Biochemist: The target is an acyl-CoA dehydrogenase C-terminal domain-containing protein from Cyanophyceae.

Target sequence: MRFYLPSNSRDSDVAFVRSAQAIHNSDRLNVLNHSFFAIGCAQAGLDILKTTAQTKSYLTIAPALESLTQELSDCRSKIYVAQQQRESFEEKLRLRGWAVNIANRCAQAAVTVSSGAANSKYHPAQRVYREALVFTVSGQTTAVMMATLDRLTRKEDFSPS

Starting minibinder: MLYFISAGILLMESFKPNKEQVESIKKDALELVELLAEDEEEKEELIKEVEEFIKKLKKKAKK

All structures and binding effects here are computed, not measured.

Is binding predicted to be tighter or looser after F4I+A7D+D28V+L36F?

Structural biologist: Looser. The binder's I4 still packs against the target's F37 and F135 but lacks F4's backbone hydrogen bond to E131. V28 cannot make D28's hydrogen bonds to target N30 and N33, and D7 puts a charge beside target G40. Any of these could contribute.

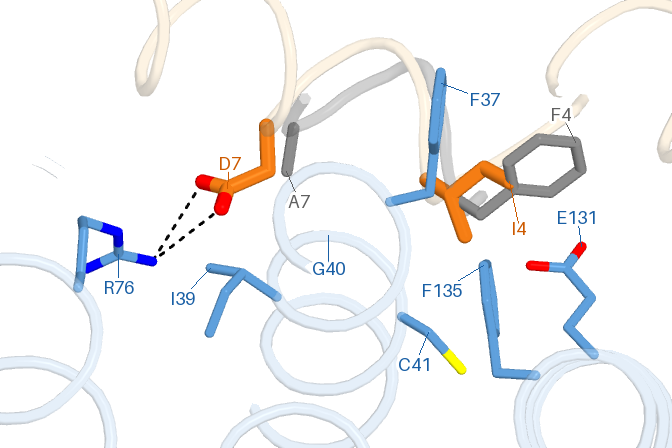
F4I and A7D near target F37, G40 and E131, with old side chains gray, new ones orange and target residues blue. Only one of the repeated predictions is pictured each time, with dashes for its possible hydrogen bonds; the text follows the consensus of the predictions, so the two can differ.

Biochemist: With I5L+G8M+L10E+L46M, would you expect a stronger or weaker binder?

Structural biologist: Stronger, so this becomes the parent sequence. Binder G8 only grazed the target, whereas M8 lies against its F36 and F37. A flexible, nonpolar side chain suits those rings and plausibly helps, although it isn't tested alone. The other new residues make little contact.

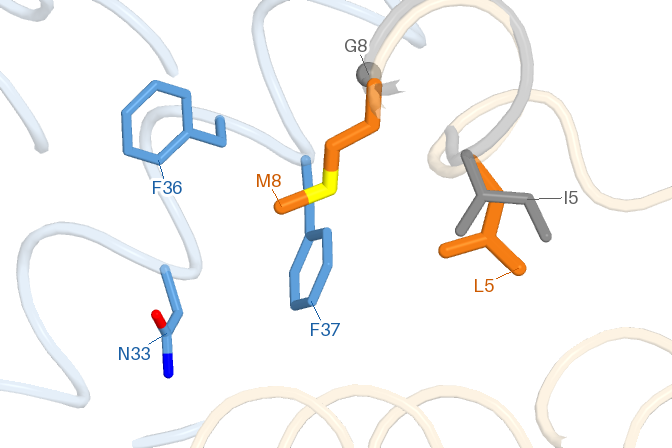
G8M and I5L beside target N33, F36 and F37.

Biochemist: Does A7G bring stronger predicted binding than the parent sequence?

Structural biologist: Yes, and it is carried forward. Binder position 7 only brushes target G40 either way, but removing the methyl may let the helix settle differently. Binder M8 now also reaches target N33, and binder E10 forms a salt bridge with R76.

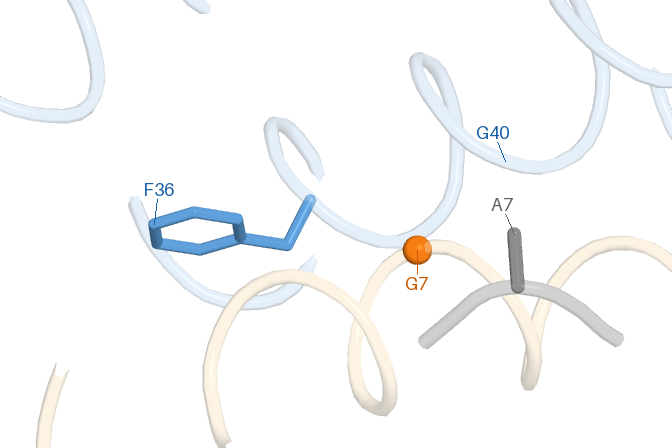
A7G near target F36 and G40, with the old binder laid onto the new pose.

Biochemist: Tighter or looser in the prediction after L2Y+L32I+E38Q+E42N?

Structural biologist: Looser. Neutral amides replace the binder's E38 and E42, removing salt bridges to the target's R127 and R130, a likely cost. I32 keeps leucine's partners, and Y2 gains packing on R127.

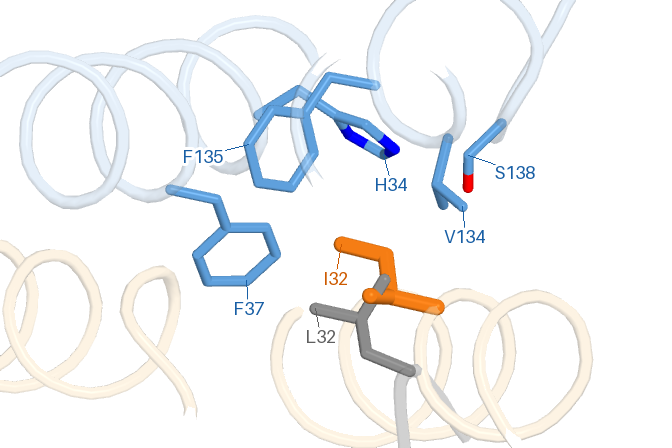
L32I among target F37, V134 and F135.

Biochemist: Would P17F make a stronger or weaker predicted binder?

Structural biologist: Weaker. The new ring reaches target F36, which proline did not, but binder D28 loses its hydrogen bond to N30 and binder S24 leaves L29. Proline may hold this loop in a useful shape.

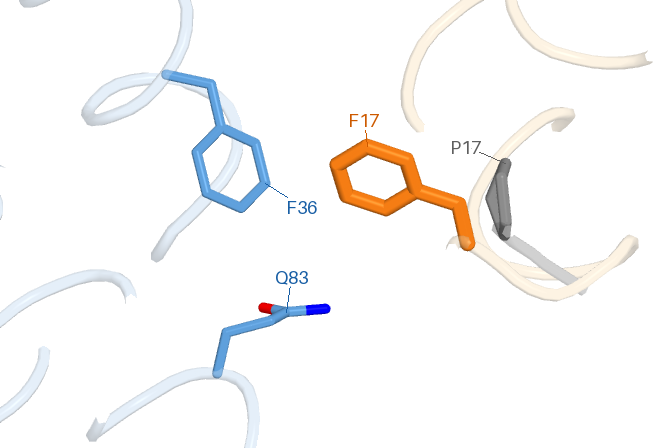
P17F near target F36 and Q83.

Biochemist: Does F4W strengthen modelled binding?

Structural biologist: No, it weakens greatly. Tryptophan keeps phenylalanine's partners and adds target C41, yet binder M8 loses N33 and the bridge from binder E10 to R76 breaks. I infer that the larger ring shifts the helix.

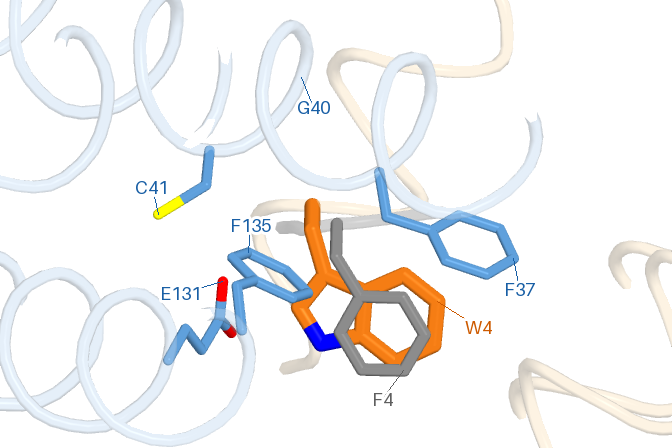
F4W among target F37, C41, E131 and F135.

Biochemist: Is L2W+Y3R+M8T+S14V expected to bind more tightly or loosely?

Structural biologist: Much more loosely. The binder's Y3 packed against target A44, R127, V128 and E131, while R3 retains only A44. The shorter T8 hardly reaches target F36 and F37. These losses seem to outweigh new packing by W2 and V14.

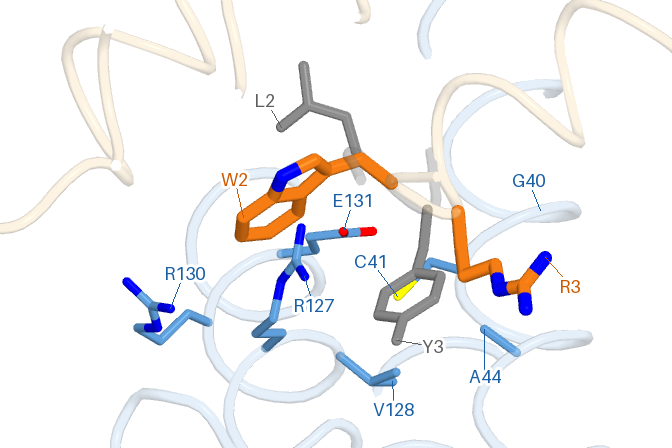
Y3R and L2W near target A44, R127 and E131.

Biochemist: Would you call M1L+L2I+E38Q+E42Q stronger or weaker, as modelled?

Structural biologist: Weaker. The first two substitutions change little, and the binder's backbone still hydrogen-bonds to target R127. Q38 stays against target R130, but neither glutamine can form a salt bridge, again suggesting that charge matters here.

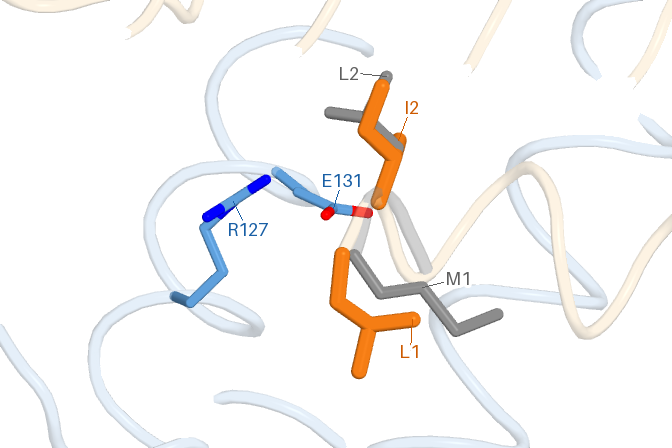
M1L and L2I beside target R127 and E131.

Biochemist: Does E10K+E20L+L32V+E38V improve on the parent sequence's predicted binding?

Structural biologist: No, binding weakens. Binder positions 10 and 38 give up salt bridges to target R76 and R130, and position 20 leaves L29. V32 keeps the same nonpolar partners, though it may fill the space less well.

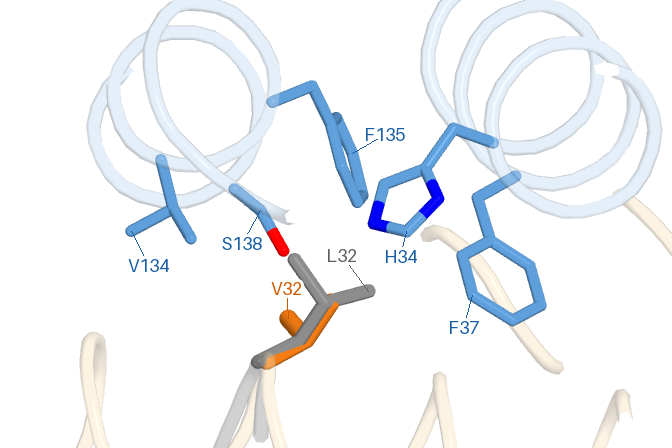
L32V near target F37, V134 and F135.

Biochemist: Tighter or looser predicted binding after M1P+L11A+S14K+K60Q?

Structural biologist: Tighter, giving a new parent sequence. The binder's small A11 fits against target F36 and Y80, K14 packs on Y80, and M12 now meets F36. P1 preserves the backbone bond to R127, while Q60 makes no lasting contact. Less bulk at 11 may help, but no substitution is isolated. The gain comes despite binder E10 losing its bridge to R76.

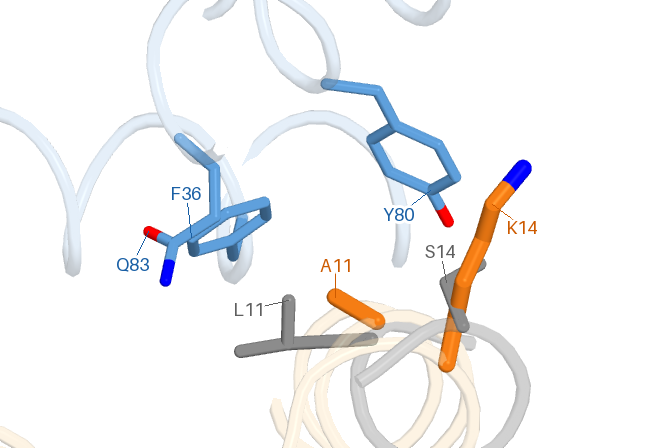
L11A and S14K beside target F36, Y80 and Q83.

Biochemist: With Y3K+A11M+E20A+E31D, do you expect a stronger or weaker binder?

Structural biologist: Weaker. Binder K3 keeps the backbone bond to target E131 but misses V128, perhaps for want of a broad ring. M11 loses target Y80, and A20 loses L29.

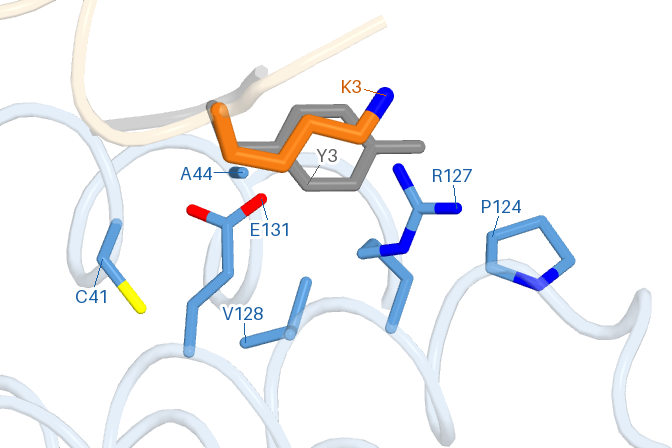
Y3K near target A44, V128 and E131.

Biochemist: Does P1M+G7A+M8G+A11L give stronger computed binding?

Structural biologist: No, far weaker. Binder G8 gives up methionine's packing on target N33, F36 and F37, and position 1 loses its bond to R127. L11 reaches more of the target, without rescuing the mutant. These reversions all undo parts of earlier gains, so their effects can't be separated.

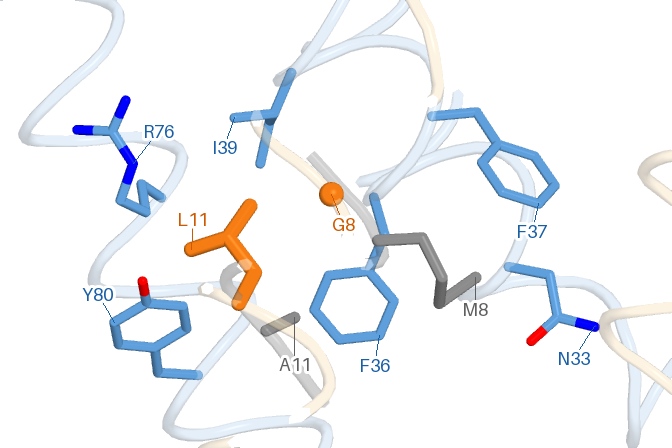
A11L and M8G near target F36, F37 and Y80.

Biochemist: Is the prediction tighter or looser for S6T+E31L+L35Y+L36F?

Structural biologist: Looser. Binder Y35 loses target S138, F36 on the binder lacks leucine's backbone bond to target R130, and binder L32 slips off V134. Rings may be too bulky along this face.

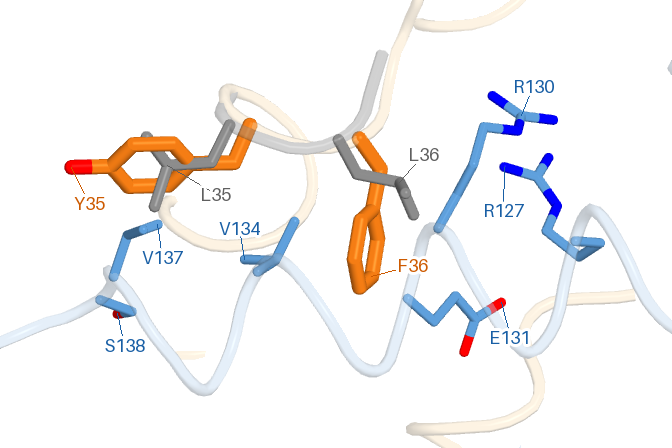
L36F and L35Y near target R130, V134 and S138.

Biochemist: Would L2A+F4H+S6K+E20M be a stronger or weaker binder in the model?

Structural biologist: Much weaker. Binder H4 still meets target F37 and F135, but loses both packing and the backbone bond at E131. Its smaller, polar ring probably suits this site poorly. A2 and K6 make no stable contact, while M20 adds target N25.

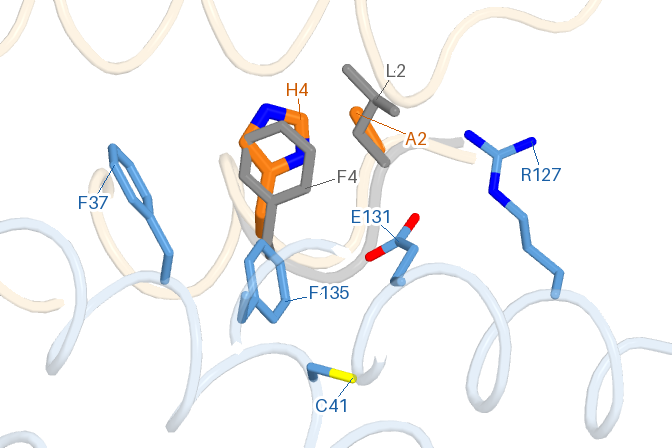
F4H and L2A near target F37, E131 and F135.

Biochemist: Does F4V+M8I+I25A+E42Q raise predicted affinity?

Structural biologist: No, it falls. Binder V4 and I8 keep their predecessors' partners, so the contacts show no clear penalty there. The evident loss is binder E42's salt bridges to target R127 and R130.

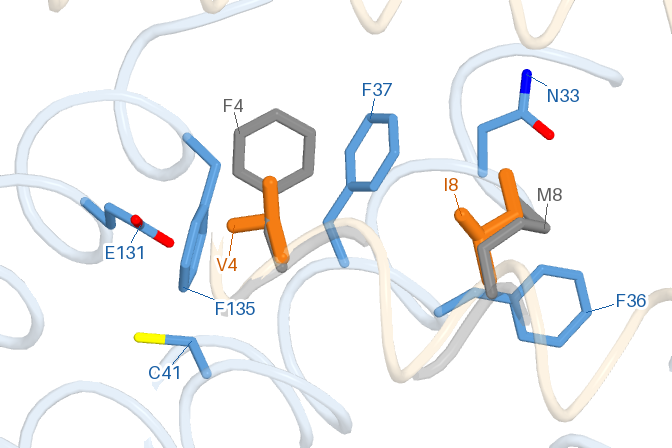
F4V and M8I near target F36, F37 and F135.

Biochemist: Tighter or looser modelled binding after E10Q?

Structural biologist: Neither, really, so the parent sequence stays. Binder E10 has already lost its bridge to target R76, and either side chain merely skims Y80, so the charge seems dispensable here.

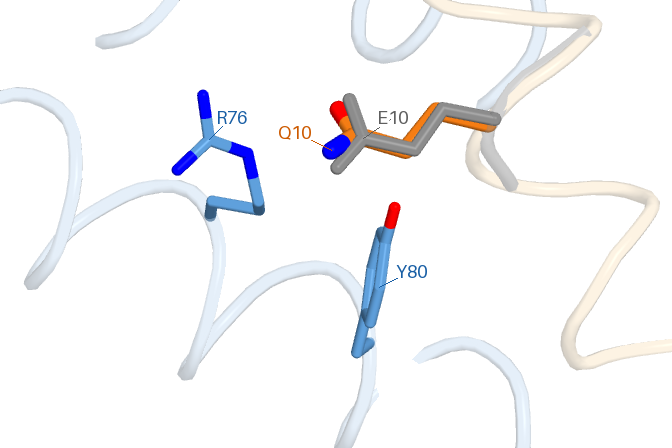
E10Q near target R76 and Y80.

Biochemist: Would you expect L57V to be stronger or weaker?

Structural biologist: Neither; it is comparable and isn't kept. Position 57, in the binder's third helix, has no lasting target contact with either side chain.

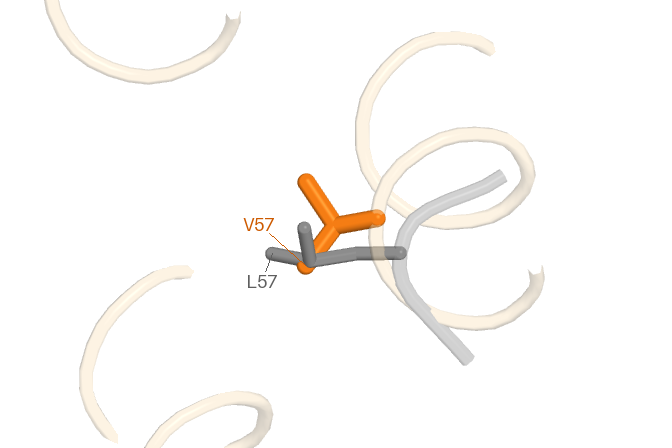
L57V, with no target residue close enough to be drawn.

Biochemist: Does Y3R+A11L+F15L+E42Q bring stronger predicted binding?

Structural biologist: No, binding weakens sharply. Binder R3 keeps most of tyrosine's partners but loses target A44, and puts a positive charge beside R127. L11 loses target Y80, L15 loses Q84, and Q42 forfeits its salt bridges. Several costs probably add up.

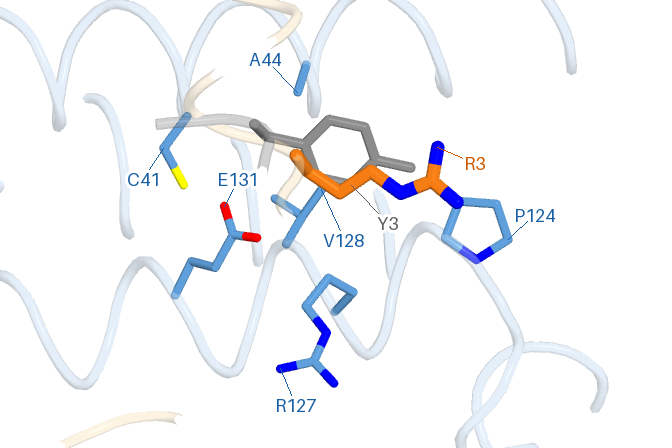
Y3R among target P124, R127, V128 and E131.

Biochemist: Which design comes out best, and what does this target want?

Structural biologist: The parent sequence carrying I5L+G8M+L10E+L46M, A7G and M1P+L11A+S14K+K60Q. It is predicted to bind far better than the start, with a confidently modelled interface.

Final sequence: PLYFLSGMIEAMEKFKPNKEQVESIKKDALELVELLAEDEEEKEEMIKEVEEFIKKLKKQAKK

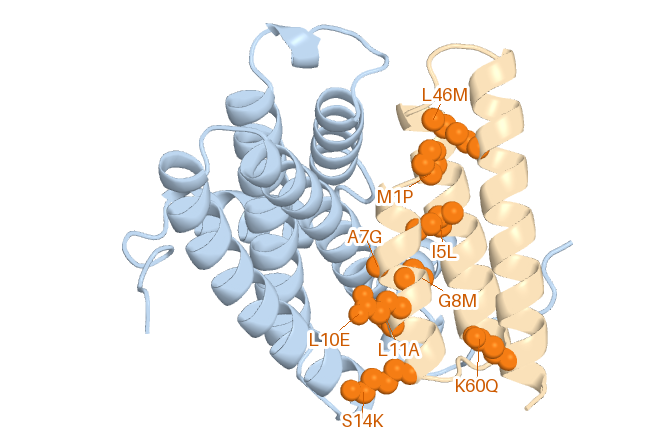
The final complex, with the target pale blue, the binder pale orange and side chains that differ from the start as orange spheres.

Structural biologist: Along the binder's first helix, the predictions favor tyrosine at 3 against target A44, R127 and V128, phenylalanine at 4 against F37 and F135, and methionine at 8 across F36 and F37. They favor glycine at 7 and alanine at 11, with binder K14 and F15 covering target Y80.

Beyond that, they favor keeping binder S24 and D28 for hydrogen bonds around target N30 and N33, leucines at 32, 35 and 36 around target V134, and glutamates at 38 and 42 facing the target's R127 and R130.

They argue against tryptophan at binder position 4 and phenylalanine at 17, each tested alone. Less certainly, since these come in combinations, they disfavor smaller or polar residues at 4, positive charge at 3, a shortened side chain at 8, rings at 35 and 36, and neutralizing 38 or 42.